# Tuning an antibody against a fungal IF5A protein, one residue at a time

The target is a translation elongation factor IF5A C-terminal domain-containing protein from Rachicladosporium, or possibly one domain of it: MADEAQPVDRKRELQLSTLKDDGTLVLLNPDGSTYDDLKLPDNDTGKRIKKLYDLGHIFNVVVQTDDNGKDEVVDVVGTS

The starting binder is an antibody Fv: VH: QVQLQESGAEVMKPGASVKISCKATGYISEGDLMEWVKQRPGHGLEWIGEILLYFQAKYYNEKFKGKATFTADTSSNTAYMQLSSLTSEDSAVYYCARSPGDTTYWGQGTTLTVSS VL: DIELTQSPATLSVTPGDSVSLSCRASQSVSNDLHWYQQKSHESPRLLIKYATNLMSGIPSRFSGSGSGTDFTLSINSVETEDFGMYFCQQSDDNRNTFGGGTKLEIK

Predicted complex (target, then binder):
Amino acid sequence: MADEAQPVDRKRELQLSTLKDDGTLVLLNPDGSTYDDLKLPDNDTGKRIKKLYDLGHIFNVVVQTDDNGKDEVVDVVGTS
Amino acid sequence: QVQLQESGAEVMKPGASVKISCKATGYISEGDLMEWVKQRPGHGLEWIGEILLYFQAKYYNEKFKGKATFTADTSSNTAYMQLSSLTSEDSAVYYCARSPGDTTYWGQGTTLTVSS
Amino acid sequence: DIELTQSPATLSVTPGDSVSLSCRASQSVSNDLHWYQQKSHESPRLLIKYATNLMSGIPSRFSGSGSGTDFTLSINSVETEDFGMYFCQQSDDNRNTFGGGTKLEIK
Repeated sequence: MADEAQPVDRKRELQLSTLKDDGTLVLLNPDGSTYDDLKLPDNDTGKRIKKLYDLGHIFNVVVQTDDNGKDEVVDVVGTS
Repeated sequence: QVQLQESGAEVMKPGASVKISCKATGYISEGDLMEWVKQRPGHGLEWIGEILLYFQAKYYNEKFKGKATFTADTSSNTAYMQLSSLTSEDSAVYYCARSPGDTTYWGQGTTLTVSS
Repeated sequence: DIELTQSPATLSVTPGDSVSLSCRASQSVSNDLHWYQQKSHESPRLLIKYATNLMSGIPSRFSGSGSGTDFTLSINSVETEDFGMYFCQQSDDNRNTFGGGTKLEIK
């Protein structure tokens, strides 16, 4: 049985355009379209996202896709 | 072994300023933050504030605004806290801490003694 | 300001006893409540994050429960290395506060 796949390869960095009042993250795909299916997570990462957004920083949100194809927010990183 | 190394103990006179360093070793993600905590005997623990190291985004406990100033040098993964206008109330052990993922790391503590 | 009241201030127990430490918040902090241990002359160590999440490397005899305003740290069968101070911390809304602590000491 093959069981060596790691989900790290399924990470992508999307710029945060807007954090809506209801917690919706409006993320920008590389082609400029929006991805707004995700909510601000209720954990340390979510707190960091809100802090950076409230201060007006420009940054990327790291989105990880699990084995079932479900996306979750896992980190913040700078734009390069 | 040591994930957070703080600078050594300080003995200072009232009215002076001091800068305490906290160097992180190992992998540091851009989303990591460093917290600062004060501990006086008989007064427990007080949260001073935090800095997101890469972004240099800073948050202070209101009690410590004007007393503490955070900076960071991301090339050396070092956070700094400056304490100004020292009084005897500033005599304490000062810790830095970071909590990546489901682990946490604390510095060894920096003892500050302010005496005339 | 959110005040955290820990009780009792001191617990005197024999190794092997099971204990519960209380932390009460002056207003709801949801599950943003964390537990620390501090042994004499050591830095604090995070035991429990977000009320119930046991940190990596912490013995399973430690557990946390509660939400809102009432939180409990339980130690099942205290070991000699467990003696020291225990603090709760809340991190809701960018304003972190610590409780005054409970001292766990040998009887």

Antibody residues carry the prefix H: or L: for the heavy or light chain, and target residues have no prefix. Numbering runs sequentially along each chain. Every structure here is a computed model, and every binding outcome is a prediction rather than a measurement.

The site centers on a target helix bearing the charged residues Asp44, Lys47, Arg48 and Lys51. Beside them, Leu52, Leu55, Phe59 and Val77 form a hydrophobic patch that extends onto a strand. The heavy chain covers this patch along with Arg48 and Lys51, while the light chain meets Asn43, Asp44 and Lys47.

Each step makes one change to the working design, the best one so far, and is judged against it.

## 1. What does histidine in place of L:Tyr50 do?

Predicted affinity is lower, so tyrosine stays. In CDR-L2, it rests against Asn43 and Asp44 and hydrogen-bonds to the backbone and side chain of Asp44. Histidine cannot be placed reliably in the model, so it is only an inference that its shorter reach fails to reproduce those bonds.

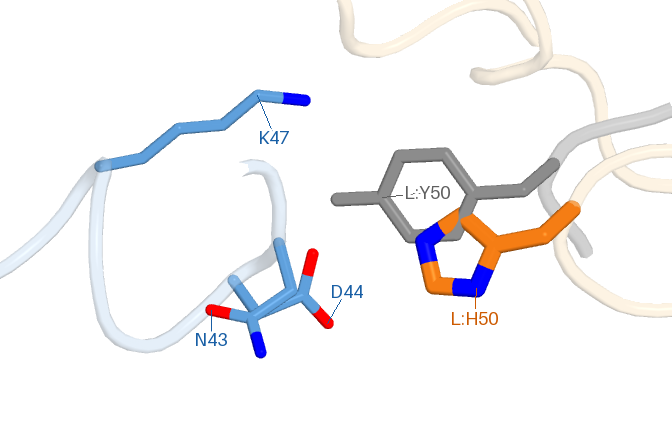
Histidine (orange) in place of L:Tyr50 (gray), with target residues Asn43, Asp44 and Lys47 in blue. Throughout, dashed lines are the polar contacts of just the one model drawn; the text goes by what most predictions agree on, which may be fewer bonds.

## 2. How does serine in place of L:Asn94 fare?

Predicted binding is essentially unchanged, and asparagine is kept. This CDR-L3 residue only grazes Lys51, and serine makes no lasting contact, so there seems to be little to lose.

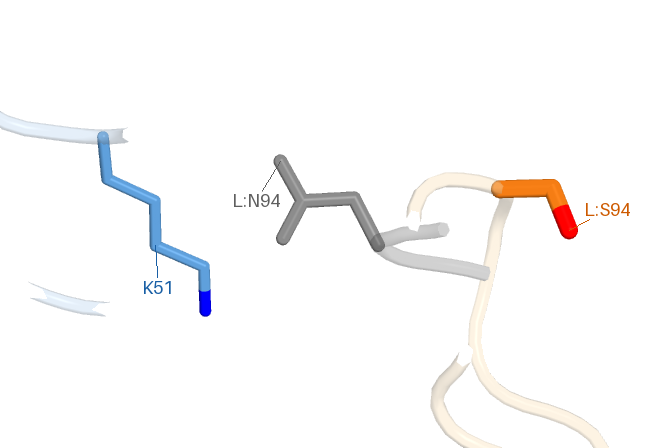
Serine in place of L:Asn94, with target Lys51.

## 3. What happens with phenylalanine in place of H:Tyr54?

Computed binding holds about level, and the change is not adopted. The CDR-H2 tyrosine lies against Gly78, whereas phenylalanine just brushes it. Elsewhere, H:Glu50 gains packing against Lys51. The side chains differ only by a hydroxyl, which appears dispensable here.

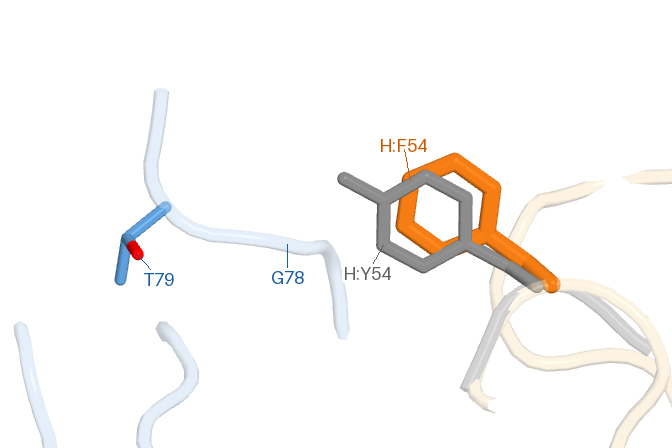
Phenylalanine in place of H:Tyr54, with target Gly78 and Thr79.

## 4. What about methionine in place of H:Phe55?

This variant is predicted to bind more weakly and is set aside. Phenylalanine reaches from CDR-H2 into the hydrophobic patch, contacting Leu52, Phe59, Val77 and Gly78. Methionine's modeled position is uncertain. Although it is also hydrophobic, its flexible chain may cover this surface less well than a rigid, flat ring.

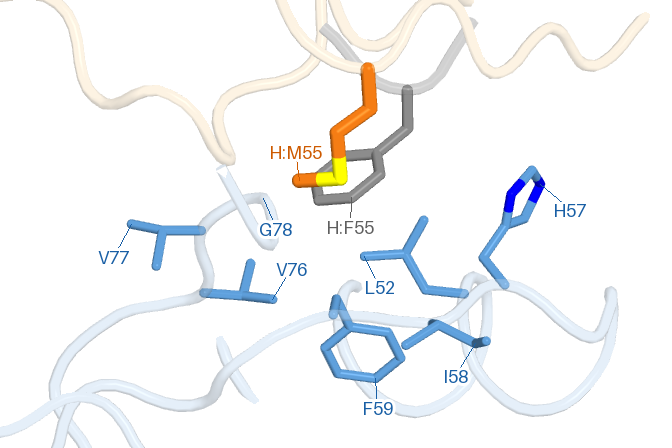
Methionine in place of H:Phe55, with target residues including Leu52, Phe59, Val77 and Gly78.

## 5. What comes of isoleucine in place of H:Leu52?

Predicted affinity is higher, and H:Ile52 enters the working design. Both versions of this CDR-H2 residue sit against the target's Arg48 and Leu52, so the contacts do not explain the gain. Isoleucine branches closer to the backbone and may hold the same packing more steadily.

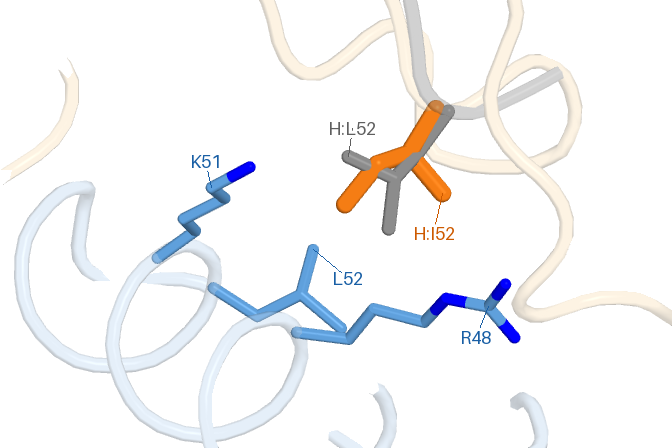
Isoleucine in place of H:Leu52, with target Arg48, Lys51 and Leu52.

## 6. Does asparagine in place of H:Asp102 matter?

The change is predicted to be harmless but no help, so aspartate remains. Neither residue keeps in contact with the target from this CDR-H3 position. The side-chain hydrogen bond from L:Ser91 to Lys47 disappears at no evident cost.

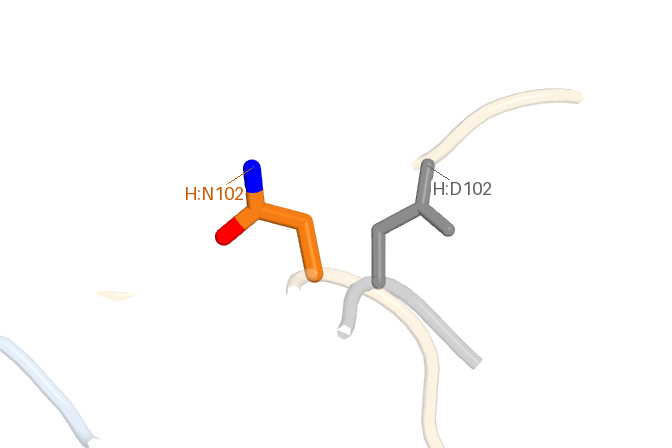
Asparagine in place of H:Asp102, with no target residue close enough to show.

## 7. How does glutamate in place of L:Tyr50 fare?

Computed binding goes down, and tyrosine is retained. Its packing against Asn43, Asp44 and Lys47 and its hydrogen bonds to Asp44 give way to a negative charge near Asp44, which probably repels it. H:Ile52 also loses its packing against Arg48.

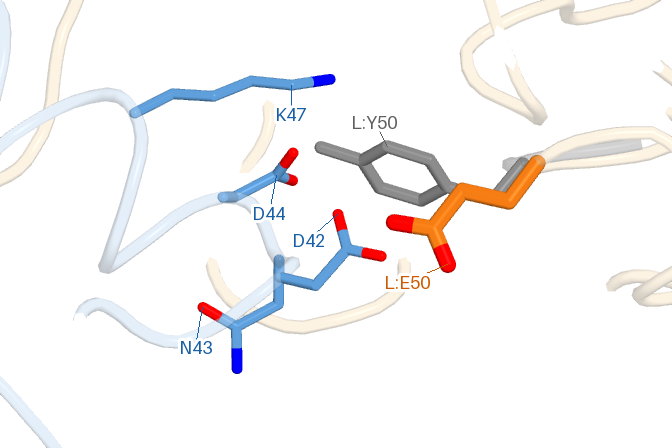
Glutamate in place of L:Tyr50, with target Asp42, Asn43, Asp44 and Lys47.

## 8. What does tyrosine in place of L:Asp92 do?

Predicted affinity stays about the same, and the working design keeps aspartate. This CDR-L3 residue has only a glancing contact with Lys47, and the larger tyrosine finds no stable partner. As in step 6, L:Ser91 loses its side-chain bond to Lys47 without apparent penalty.

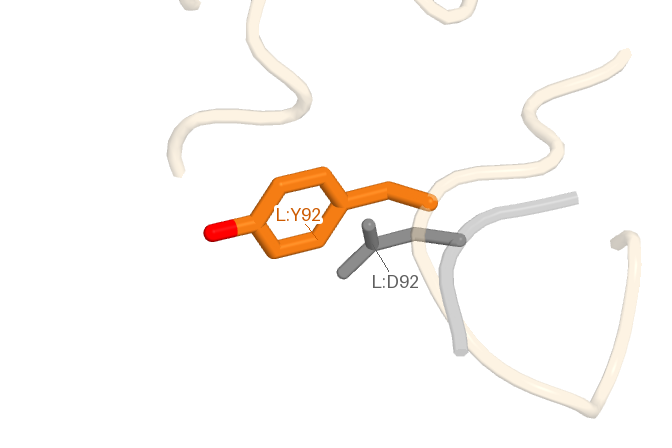
Tyrosine in place of L:Asp92, with no target residue near enough to draw.

## 9. What happens with alanine in place of H:Met34?

Predicted binding is greatly improved, and H:Ala34 is carried forward. Neither side chain at this CDR-H1 position makes steady contact with the target, but other residues respond. H:Leu33 and H:Ile52 now pack against Lys51, and the backbone of H:Ser99 hydrogen-bonds to Arg48, while L:Ser91 gives up its side-chain bond to Lys47.

The effect therefore looks indirect. Removing bulk may let the heavy-chain loops settle more snugly against the helix.

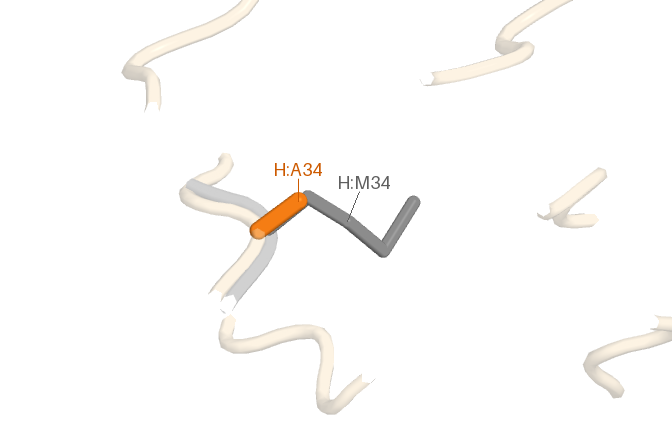
Alanine in place of H:Met34, with no target residue close enough to appear.

## 10. What about glycine in place of H:Gln56?

Computed binding hardly moves, so glutamine stays. Although it sits next to H:Phe55 in CDR-H2, neither it nor glycine engages the target, which may be why removing the side chain is tolerated.

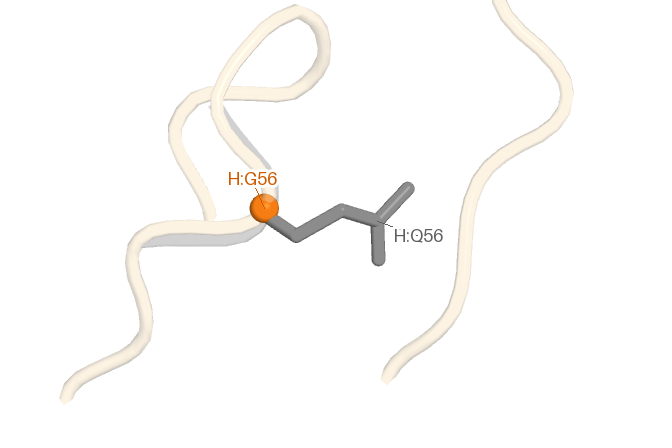
Glycine in place of H:Gln56, with no target residue near enough to show.

## 11. Does lysine in place of L:Asn31 matter?

Predicted binding is about the same, and the change is left out. The CDR-L1 asparagine hydrogen-bonds to Asp42. Lysine could in principle pair with that acid, yet it forms no persistent contact. L:Asp32 gains packing against Lys47, which may offset the lost bond.

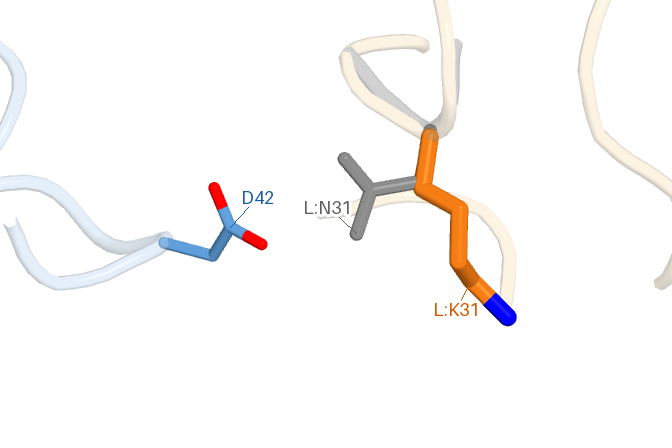
Lysine in place of L:Asn31, with target Asp42.

## 12. What comes of tyrosine in place of H:Gly101?

Predicted affinity is roughly unchanged, so glycine remains. Glycine skims Asp44 from CDR-H3, whereas tyrosine lies against Asp44, Thr45, Arg48 and Asp75 and hydrogen-bonds to Asp75. The backbone of H:Asp102 also gains a bond to Asp44, while H:Glu50 loses its packing against Lys51.

The contacts alone would suggest a gain. Perhaps burying charged groups or restricting a flexible loop cancels it.

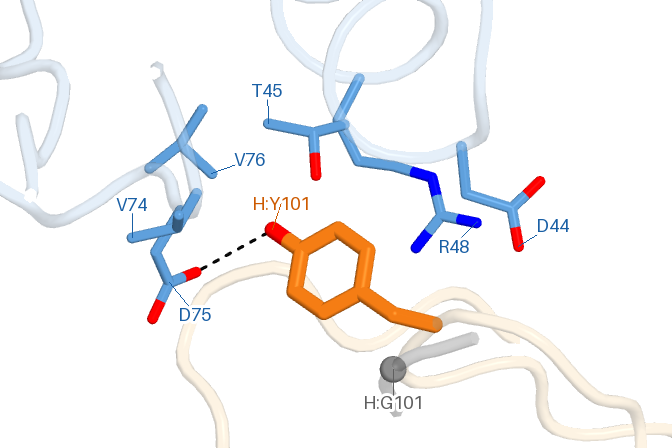
Tyrosine in place of H:Gly101, with target residues including Asp44, Thr45, Arg48 and Asp75.

## 13. How does valine in place of H:Tyr54 fare?

The change is predicted to be harmful and is dropped. Valine loses tyrosine's contact with Gly78, though L:Asp32 gains packing against Lys47. Since phenylalanine is tolerated here, the useful feature is probably the ring, which can reach the exposed backbone of a glycine.

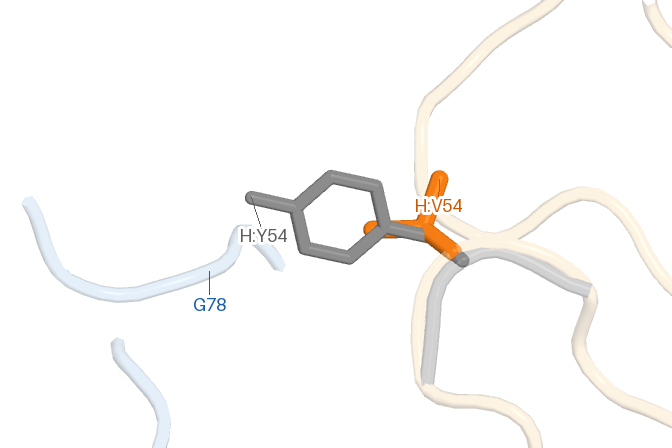
Valine in place of H:Tyr54, with target Gly78.

## 14. What does aspartate in place of L:Tyr50 do?

Computed binding goes down sharply, and tyrosine stays. Its packing against Asn43 and Lys47 and its hydrogen bonds to Asp44 shrink to a faint contact with Lys47. H:Leu33 and H:Ile52 lose their packing against Lys51, while L:Asn94 gains some, and L:Ser91 bonds to Lys47 through its side chain instead of its backbone. Aspartate seems too short, and its charge probably suits this acidic corner poorly.

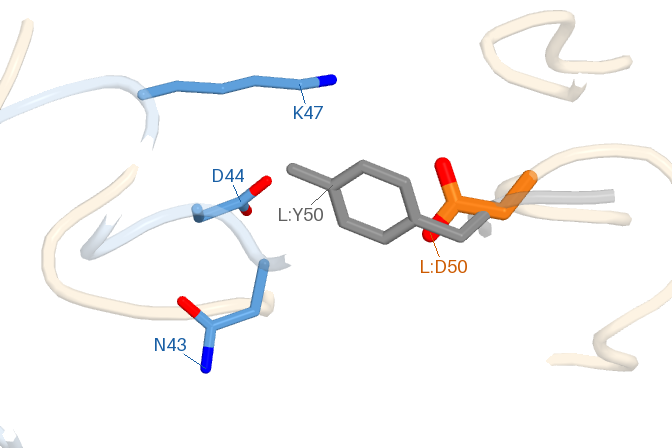
Aspartate in place of L:Tyr50, with target Asn43, Asp44 and Lys47.

## 15. What happens with leucine in place of L:Tyr50?

The variant is predicted to bind far more weakly and is discarded. Leucine merely brushes Asp42, replacing none of tyrosine's contacts with Asn43, Asp44 or Lys47. H:Leu33 loses its packing against Lys51, although L:Ser91 regains its side-chain bond to Lys47. Leucine is uncharged, so repulsion cannot explain every loss at this position. More likely, each replacement lacks tyrosine's combination of a broad ring and a far-reaching hydroxyl.

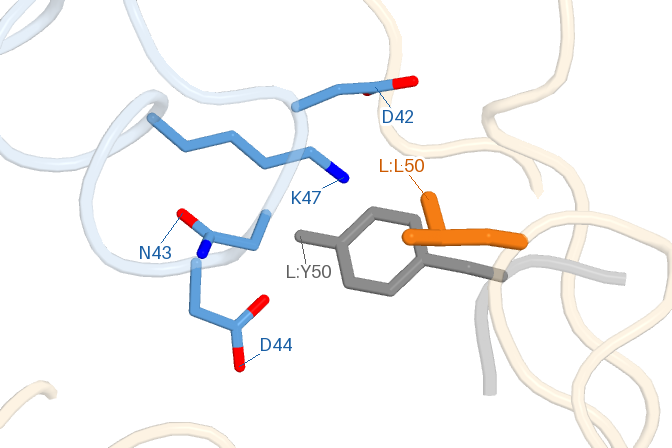
Leucine in place of L:Tyr50, with target Asp42, Asn43, Asp44 and Lys47.

## The resulting design

The best design carries isoleucine in place of H:Leu52 and alanine in place of H:Met34: VH: QVQLQESGAEVMKPGASVKISCKATGYISEGDLAEWVKQRPGHGLEWIGEIILYFQAKYYNEKFKGKATFTADTSSNTAYMQLSSLTSEDSAVYYCARSPGDTTYWGQGTTLTVSS VL: DIELTQSPATLSVTPGDSVSLSCRASQSVSNDLHWYQQKSHESPRLLIKYATNLMSGIPSRFSGSGSGTDFTLSINSVETEDFGMYFCQQSDDNRNTFGGGTKLEIK

Its predicted binding is much better than that of the starting design, and its interface is modeled with moderate confidence.

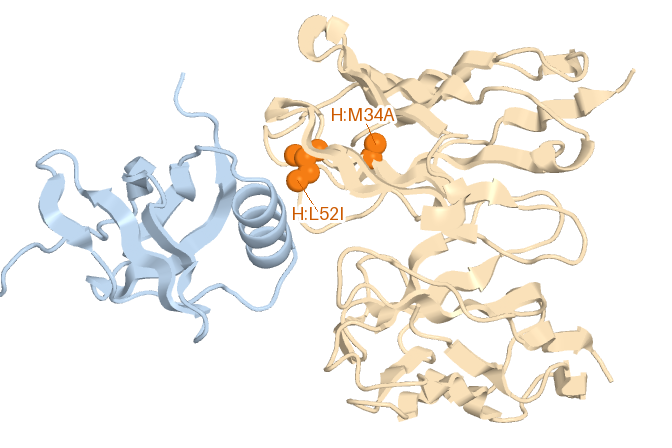
The whole final complex, with the target in pale blue, the binder in pale orange and the changed side chains as orange spheres.

## What this target wants from a binder

The predictions favor aromatic residues at both ends of the site. At the acidic end, L:Tyr50 combines packing with hydrogen bonds to Asp44. At the hydrophobic end, H:Phe55 covers Leu52, Phe59, Val77 and Gly78, supported by tyrosine or phenylalanine at H:54. Between them, the models prefer isoleucine to leucine at H:52 and strongly prefer a small alanine to methionine at H:34, away from direct contact.

In the final model, H:Glu50, L:Asp32 and L:Lys49 form salt bridges with Lys51, Lys47 and Asp44, respectively. H:Glu30, H:Leu33 and H:Tyr59 add packing, and heavy-chain backbone groups bond to Arg48. These positions are never varied, so their individual worth is untested.

The predictions argue against histidine, leucine or an acid at L:50, methionine at H:55 and valine at H:54. They show little response to the changes tried at L:31, L:92, L:94, H:56, H:101 and H:102, even where contacts are added. Overall, they favor keeping the aromatic anchors and refining how the heavy chain fits around Arg48 and Lys51.